# Nanobody replacements against an unannotated Actinomycetota protein

A tryptophan on a helix was the most distinctive residue of the site, which also included a phenylalanine, a glutamine, two lysines and a pair of aspartates. The target was an unannotated protein from an Actinomycetota bacterium, possibly a single domain of it, and the binder was a 122-residue nanobody. All structures and outcomes here came from a structure prediction model and may not match real binding.

Target sequence: MPYKNVELLINGMEDLPEYRLTLCSKVDPKRREQLLASSSQEVRSRIVFVNGMSEANYSEILDDSFALVTASKDEGFGIPVIEAMSRSIPVVLSDIPIFREVASAAGRFFNPDSPSVFALAIKSLEEIGSWQKASKTSLERAKAFSWDDSAGKLNLLIQGLRD

Starting nanobody: QVQLQESGGGLVQAGGSLRLSCAAAGRTSGIKDMGWFRQAPGKEREFVGTMRLSFSLTYYADSVKGRFIISRDNAKNTVYLQMNSLKPEDTAVYYCAAPRGSSPEPEDYQYWGQGTQVTVSS

Computed backbone of the complex, before any changes:
């Protein structure tokens, strides 16, 4: 799961007081404390860790999410980005080549070194009509990725990510 | 299966206000968006506005921006259309609608109410 550079996302939450950040990956308690070490109690109260998640539970969380976000500075796996887009969820992504390739025009990209730029990207979706347009663009982009659980579409995605 | 029921239509003078309601019943847990459409006599049905329910995020047709406000009541599974500064050209049958699933696309709206008449006199 792309929780690399998660500290940047957590720091950006200072500028997003009406939002929660849900991390859908297994993070042991020591790492949780490390990730939250520099956070205020107010920010900590809005960070949610979810472990042991079934695919059905993940899909439900994703369907109720404002956006999928990642601040990865290196090859993050693109499957979560594609999954979010296929469910009409906007994606807000660090500006790295693989995420630009996967999301293309559907992505909102931010400098992975700037928490404030991440927060501004999230806030840009709050303008009337912006969220719906981003949601539509995500869905349209996801159609470029053919997907058959039995037929190896995972290989196609991996090849695109490694180019 | 989802049933949608509009109410609140009627006759109002130009410049006046009217509030429509759309109550959802049935299997509503999968409904993520609700929208409003209208159809004037002899015209095609046109989009009015929509709301992403989880965040109350709204989007409106240009013809109604600034005059119409969509809101909701979580406790009653009800979405409202507050229509202000009404004009005679707002006269139409108003429908609430919802897509099957979580699509933001108006053309994916599959559940429709019966409609409520709004008439704006000059």
């Amino acid at each position: 799961m792309p929780y690399k550079n998660v500290e940047l996302l957590i720091n950006g939450m200072e500028d997003l007081p009406e939002y929660r950040l849900t991390l859908c990956s297994k993070v042991d308690p020591k790492r949780r404390e490390q990730l939250l070490a520099s956070s205020s109690q107010e920010v900590r109260s809005r960070i949610v860790f979810v472990n042991g998640m079934s695919e059905a539970n993940y899909s439900e969380i994703l369907d109720d999410s404002f956006a999928l976000v990642t601040a990865s500075k290196d090859e993050g796996f693109g499957i979560p980005v594609i999954e979010a887009m296929s469910r009409s969820i906007p994606v807000v992504l660090s500006d790295i080549p693989i995420f630009r390739e996967v999301a293309s025009a559907a992505g909102r990209f931010f400098n992975p070194d700037s928490p404030s730029v991440f927060a501004l990207a999230i806030k840009s979706l709050e303008e009337i009509g912006s969220w719906q347009k981003a949601s539509k663009t995500s869905l349209e982009r996801a159609k470029a990725f053919s997907w058959d659980d039995s037929a190896g579409k995972l290989n196609l995605l991996i090849q695109g990510l490694r180019d | 299966q989802v049933q949608l029921q509009e109410s609140g239509g009627g006759l109002v003078q130009a410049g006046g206000s009217l509030r429509l309601s759309c109550a959802a019943a049935g299997r509503t847990s999968g409904i993520k968006d609700m929208g409003w459409f209208r159809q004037a006599p002899g015209k095609e049905r046109e989009f009015v506005g929509t709301m992403r329910l989880s965040f109350s995020l709204t989007y409106y047709a240009d013809s109604v921006k600034g005059r119409f406000i969509i809101s909701r009541d979580n406790a009653k599974n009800t979405v409202y259309l507050q229509m202000n500064s009404l004009k005679p050209e707002d006269t139409a049958v108003y429908y609430c609608a919802a897509p099957r699933g979580s699509s933001p696309e108006p053309e994916d709206y599959q559940y429709w109410g019966q409609g409520t008449q709004v008439t704006v006199s000059s």

Residues were numbered sequentially along each chain, not by an antibody scheme. In the starting model, the binder's CDR2 lay against target F66, W131 and Q132, CDR1 reached target D64, and CDR3 met target K136. Each mutant was built from and compared with the parent sequence, meaning the best design up to that point.

## 1. L57A, Y59M, S102T

In CDR2, binder L57 rested on target F66 and W131 and hydrogen-bonded through its backbone to Q132, while binder Y59 lay against target G129 and Q132. In CDR3, S102 only grazed target R87 and S88. The takeaway for these replacements was that predicted binding improved greatly, and the mutant became the parent sequence.

A57 gave up F66 but kept its other contacts, and M59 kept the tyrosine's partners. T102 pressed on target D63, hydrogen-bonded to the R87 backbone, and used its own backbone to bond with S88. Binder F55 gained target W131 and binder T50 gained Q132, while binder P104 lost S88. A smaller residue 57 may have let CDR2 settle around the tryptophan, and T102 may have anchored CDR3, but no replacement was tested separately.

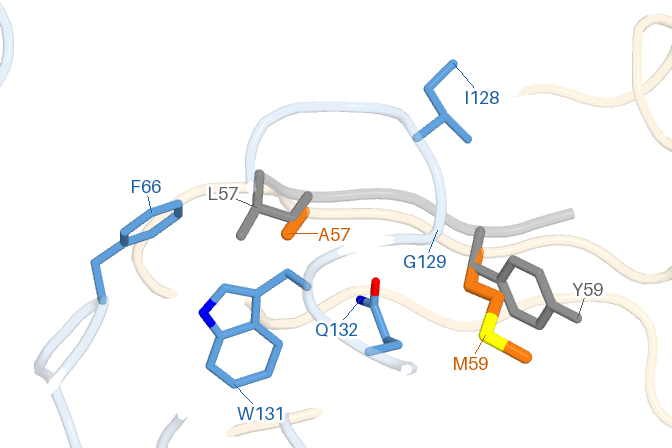
Y59M and L57A near target F66, G129, W131 and Q132, with old side chains in gray, new ones in orange and target residues in blue. Dashes in these pictures mark polar contacts in a single prediction; the text goes by what most predictions agree on, which may be fewer bonds.

## 2. T50L

Binder T50, in CDR2, rested against target Q132. Should T50L be adopted, the model predicted, the target would be held far more weakly.

The mutant could not be placed reliably on the target, and the parent sequence stayed. Leucine removed a hydroxyl and added bulk, but there were no contacts to show why this mattered in this background.

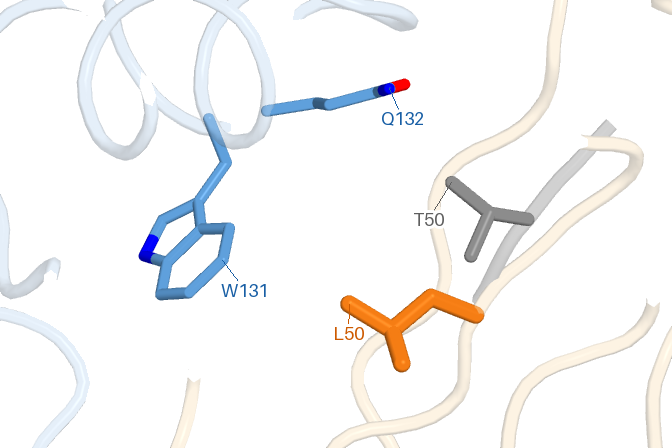
T50L beside target W131 and Q132.

## 3. D33N, T50L, S56G

Binder D33 in CDR1 and S56 in CDR2 had no lasting contact with the target, while T50 touched target Q132. Carrying these replacements, the binder was predicted to bind far worse than the parent sequence.

No dependable complex emerged. T50L had been as damaging alone, so its two companions apparently did not compensate for it here.

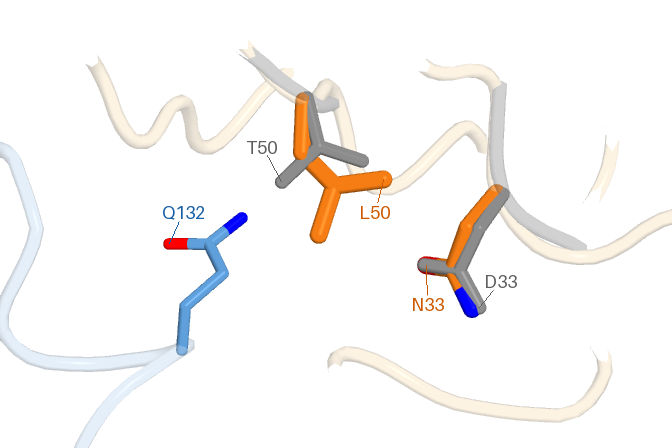
T50L and D33N near target Q132, with the mutant laid onto the parent's pose.

## 4. T50S, T58D, S103R

Binder T50 touched target Q132, T58 in CDR2 shared a backbone-to-backbone hydrogen bond with target G129, and S103 in CDR3 brushed target S88 and L139. The computed takeaway was that binding deteriorated, so the mutant was set aside.

S50 hardly reached Q132, D58 kept the backbone bond, and R103 made no more contact than serine had. Binder P104 also lost its contact with target L139. Thinner packing may explain the decline, though it could not be assigned to one replacement.

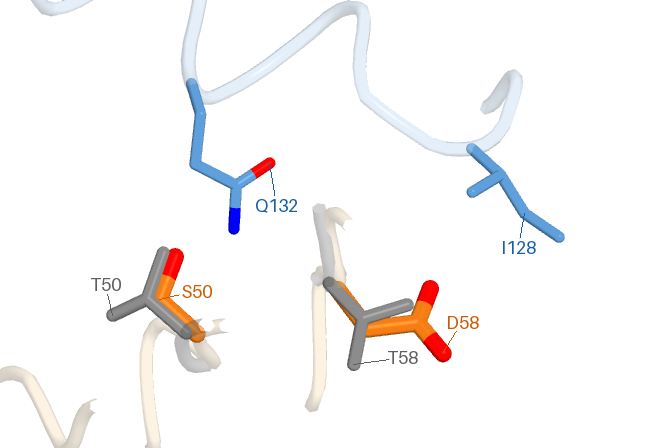
T58D and T50S with target I128 and Q132.

## 5. R52K

Binder R52, in CDR2, lay against target W131. Were R52K adopted, the expected hold on the target would be much weaker.

The model found no convincing arrangement of the two chains. Since lysine kept the positive charge, the position probably depended on arginine's reach and its flat guanidinium group, which suits an aromatic neighbor.

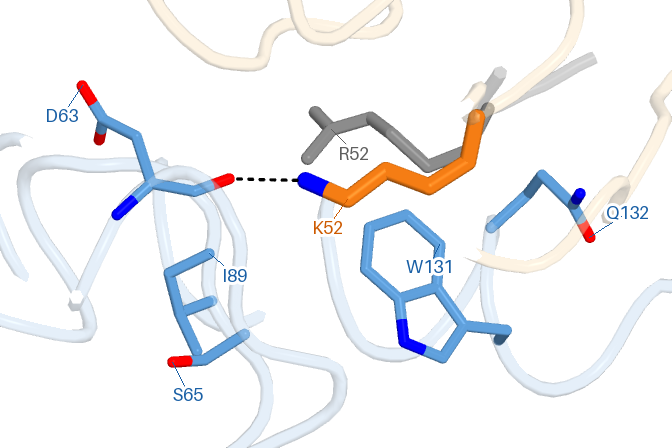
R52K among target D63, I89, W131 and Q132.

## 6. R52K, F55W, T58R

In CDR2, R52 touched target W131, F55 nestled against target S65, F66 and W131, and T58 bonded to the backbone of target G129. With all three replacements, modelled binding was far poorer than that of the parent sequence.

The binder's placement was uncertain. R52K alone had already caused a large loss, so little could be learned about F55W or T58R.

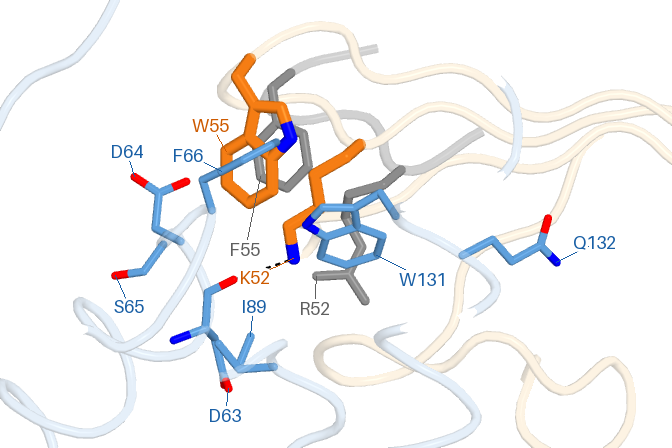
F55W and R52K with target D63, S65, F66 and W131.

## 7. S54R, P104E, E105V

Binder S54, in CDR2, skimmed target D64. In CDR3, P104 rested on target K136 and L139, and E105 lay against K136 near the like-charged target E140. The takeaway here was a steep fall in predicted binding.

No trustworthy pose showed whether R54 or E104 could pair with the opposite charges nearby. Losing the rigid proline may have loosened CDR3, although the three effects could not be separated.

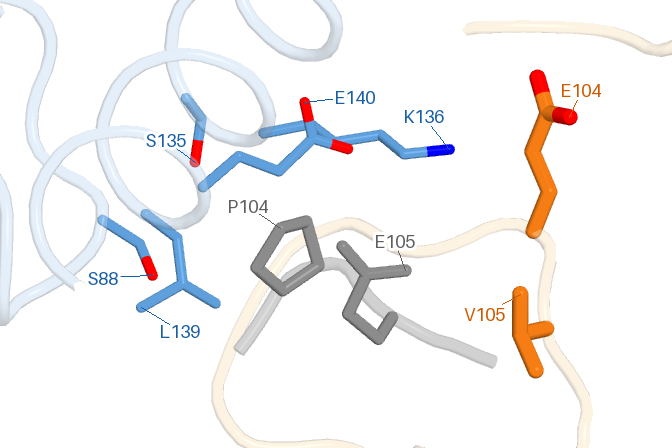
P104E and E105V near target K136, L139 and E140, with the mutant superimposed on the parent's pose.

## 8. E105L

Binder E105 sat against target K136, with the negative charge of target E140 close by. Should E105L be adopted, the target was expected to be held about equally tightly, and the parent sequence was retained.

L105 made contact with both K136 and L139. Added nonpolar contact and relief from E140 may have balanced the lost attraction to the lysine.

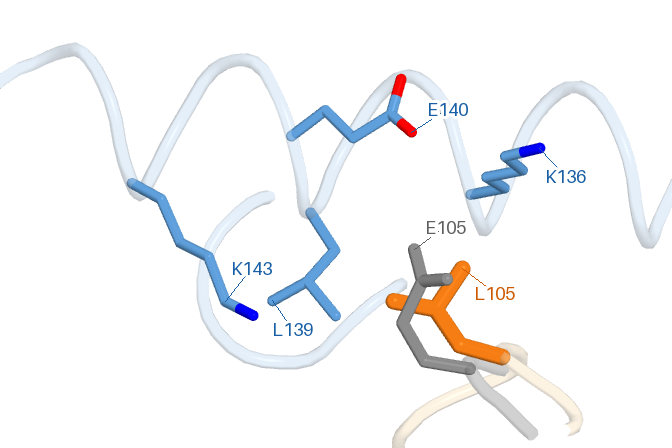
E105L with target K136, L139, E140 and K143.

## 9. A57P

Binder A57 touched target W131, and its backbone hydrogen-bonded to target Q132. Carrying A57P, the binder bound far worse than the parent sequence in the prediction.

The chains had no well-defined arrangement. Proline lacks an amide hydrogen and restricts the backbone, so it may have broken the bond to Q132 or bent CDR2 away from the tryptophan.

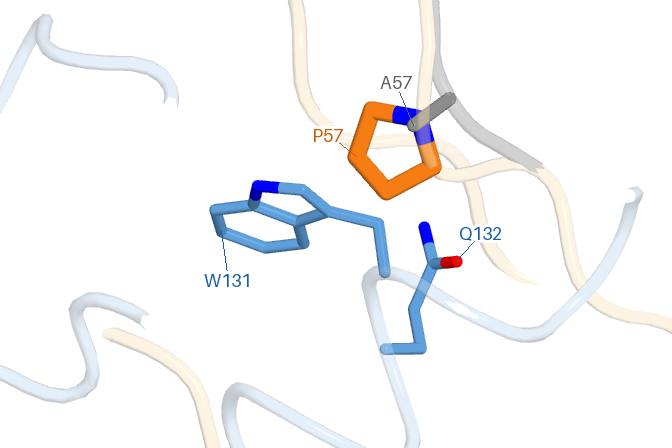
A57P beside target W131 and Q132, with the mutant laid onto the parent's pose.

## 10. F55L, P104L, E105S

Binder F55 lay on target S65, F66 and W131, while binder P104 and E105 both met target K136, with P104 also reaching L139. The takeaway for this set was that computed binding deteriorated sharply.

The model could not settle on a complex. Losing the aromatic ring or the proline's rigidity were both plausible causes, whereas mutant 8 had suggested that the glutamate was dispensable.

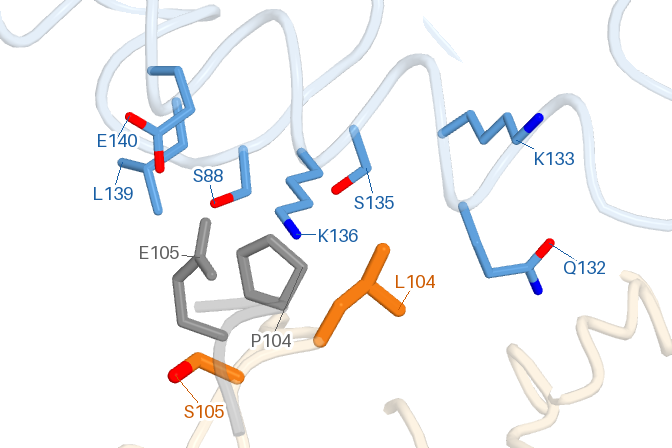
P104L and E105S with target S88, K136, L139 and E140.

## 11. T50D, S103D, E105R

Binder T50 touched target Q132, S103 lightly met target S88 and L139, and E105 lay on target K136. Had these replacements been adopted, the predicted grip on the target would have been far weaker.

There was no reliable interface to inspect. An aspartate at 50 may have been costly to shield from water, or R105 may have been repelled by K136, but neither idea was tested alone.

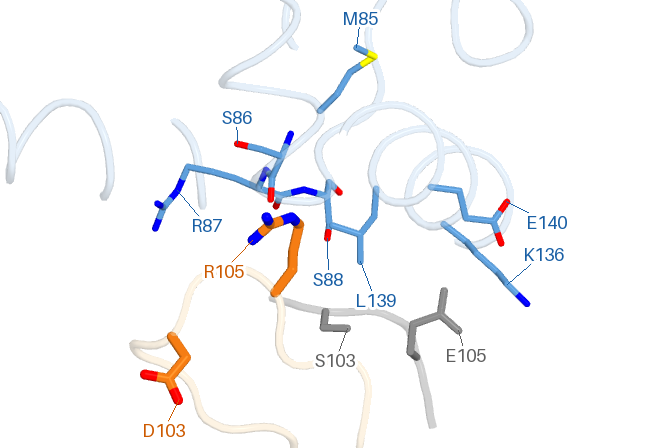
E105R and S103D near target S88, K136, L139 and E140, with the mutant overlaid on the parent's pose.

## 12. R52H

Binder R52 rested on target W131. With R52H, the binder was expected to bind much worse than the parent sequence.

Its position on the target was unresolved. Histidine is flat but short and mostly neutral. Taken with R52K, this suggested that neither a flat group nor a charge was enough to stand in for arginine.

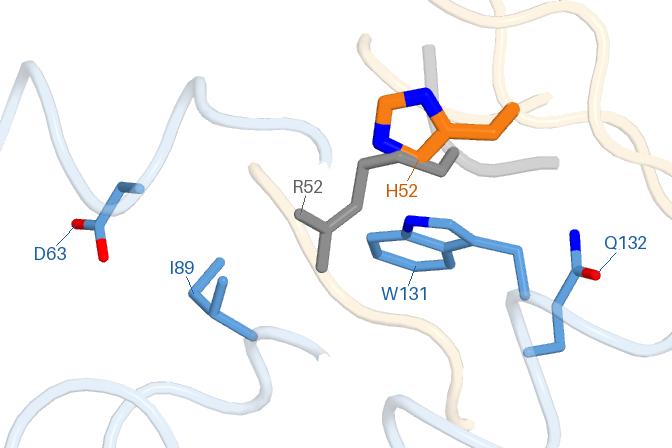
R52H with target D63, I89, W131 and Q132.

## 13. K32R, S54L, F55I

Binder K32, in CDR1, formed a salt bridge with target D64, which binder S54 just reached. F55 lay against target S65, F66 and W131. The takeaway was a large drop in modelled binding.

No credible pose was obtained. A greasy leucine beside D64, altered salt-bridge geometry or the missing ring could each have contributed. Every mutant lacking F55 had fared badly, though always alongside other replacements.

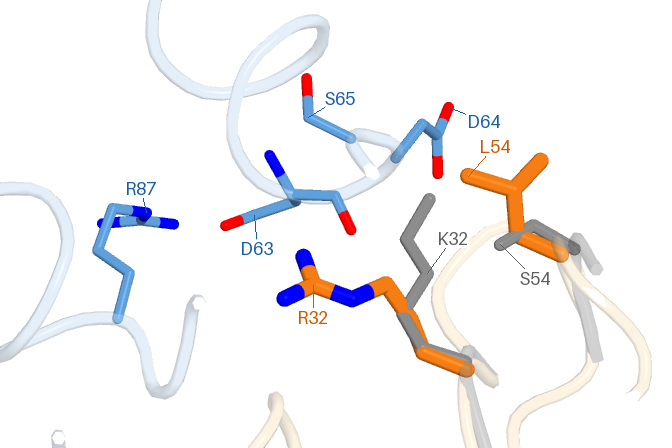
K32R and S54L near target D63, D64, S65 and R87, with the mutant laid onto the parent's pose.

## 14. R52H, T58I, P104G

Binder R52 touched target W131, T58 bonded to the backbone of target G129, and P104 lay on target K136 and L139. Should this trio be adopted, the model indicated, the target would be held far more loosely.

The complex was poorly defined. R52H alone could account for that, leaving the effects of T58I and P104G unknown.

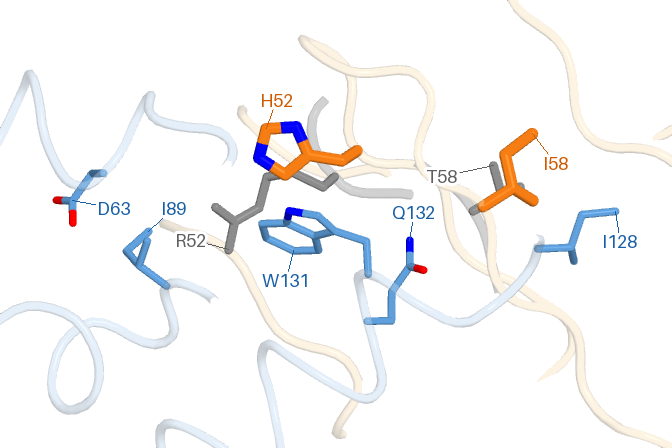
R52H and T58I with target D63, I128, W131 and Q132.

## 15. S56G

Binder S56 sat between F55 and A57 in CDR2 and had no persistent target contact. Carrying S56G, the binder was predicted to bind better than the parent sequence, and the replacement was carried forward.

G56 made no lasting contact either, so contacts did not explain the gain. Glycine allows backbone angles that other residues disfavor, and it may have eased the turn presenting its neighbors to target W131.

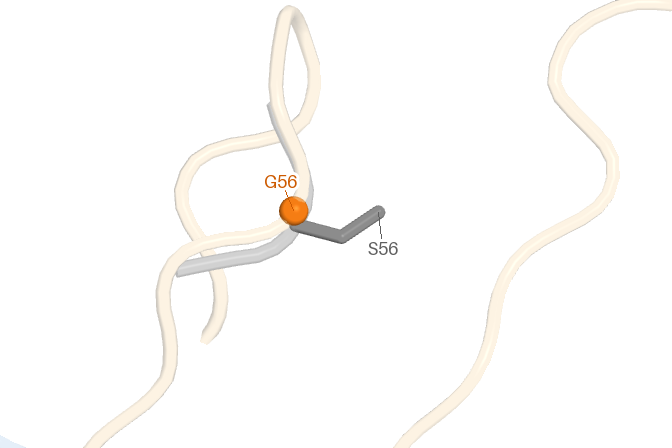
S56G, with no target residue close enough to be drawn.

## 16. D33N, T50L, Y109F

Binder T50 rested on target Q132, while neither D33 in CDR1 nor Y109 in CDR3 consistently touched the target. The takeaway for this combination was that predicted binding improved, and all three replacements entered the parent sequence.

N33 hydrogen-bonded to Q132, L50 lay against the same glutamine, and F109 still had no stable contact. Binder S54 gained a hydrogen bond to target D64, while target K136 gained packing from binder M59 and a bond from the P104 backbone. The binder lost the T102 backbone bond to target S88 and the P104 contact with target L139, and its E105 no longer sat near target E140.

This sequence differed from mutant 3 only by Y109F, so removing that hydroxyl made the difference in this background. Contacts at 109 did not explain why. Phenylalanine may have changed how CDR3 folded against the nanobody, letting N33 and L50 fit.

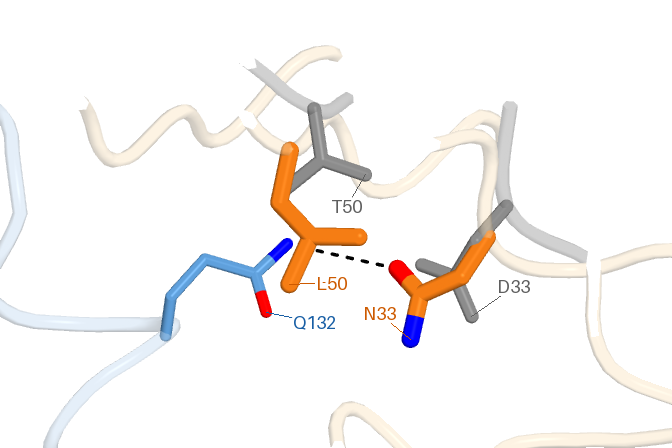
T50L and D33N beside target Q132.

## 17. L50F, A57V, E105Y

Binder L50 lay on target Q132, A57 touched target W131 and bonded through its backbone to Q132, and E105 now formed a salt bridge with target K136. Were these replacements adopted, the computed hold on the target would be far weaker, so the parent sequence stood.

F50 still met Q132, and V57 kept W131 but lost the backbone bond. Y105 traded the salt bridge for packing on target K136, L139 and E140 and a hydrogen bond to E140. Binder N33, S54 and F55 lost their links to target Q132, D64 and W131, respectively. Extra bulk at 50 or 57 may have displaced CDR2, outweighing the new CDR3 contacts.

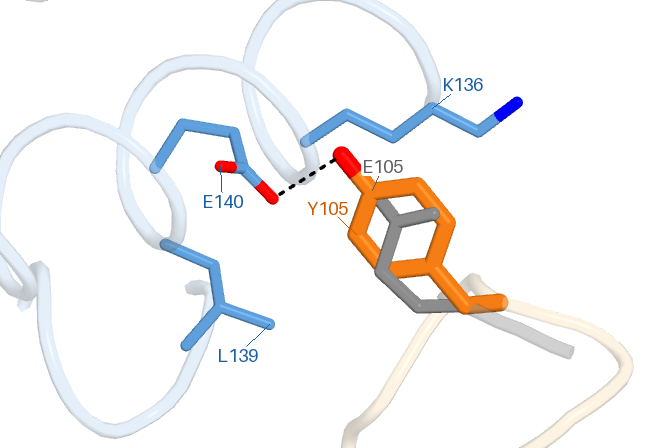
E105Y with target K136, L139 and E140.

## The final design and what the target wanted

Mutant 16 was the best design overall, with a confidently modelled interface and far better predicted binding than the start. It carried D33N, T50L, S56G, L57A, Y59M, S102T and Y109F.

Final nanobody: QVQLQESGGGLVQAGGSLRLSCAAAGRTSGIKNMGWFRQAPGKEREFVGLMRLSFGATMYADSVKGRFIISRDNAKNTVYLQMNSLKPEDTAVYYCAAPRGTSPEPEDFQYWGQGTQVTVSS

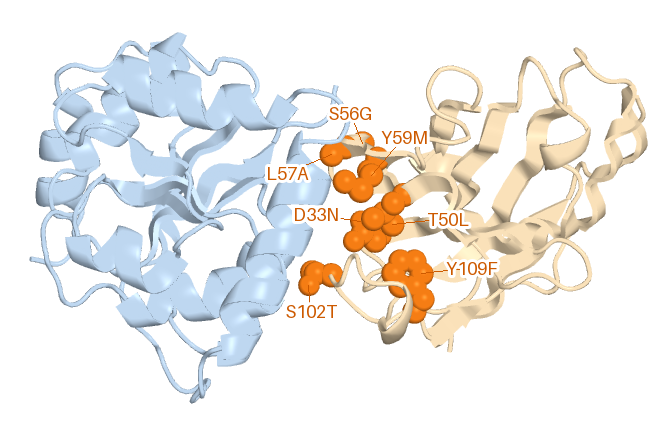
The whole final complex, with the target in pale blue, the binder in pale orange and side chains that differ from the start as orange spheres.

The predictions favored a CDR2 fitted closely around target W131. That meant arginine at 52, which also bonded to the target D63 backbone, phenylalanine at 55, glycine at 56, and a small residue at 57 whose backbone could bond to target Q132. An amide at 33 and leucine at 50 also engaged Q132, but were favored only in the company of F109.

Around this core, the favored binder met target D64 with a positive K32 and the hydroxyl of S54, and target D63 and R87 with T102. Its T58, M59 and Y60 ran along target I128 and G129, and its M59, P104 and E105 surrounded target K136. Position 105 accepted leucine about as well as glutamate.

The predictions disfavored lysine or histidine at 52, proline at 57, and leucine at 50 on its own. Less certainly, because they came only in combinations, they also argued against replacing F55 or P104 and against enlarging L50 and A57.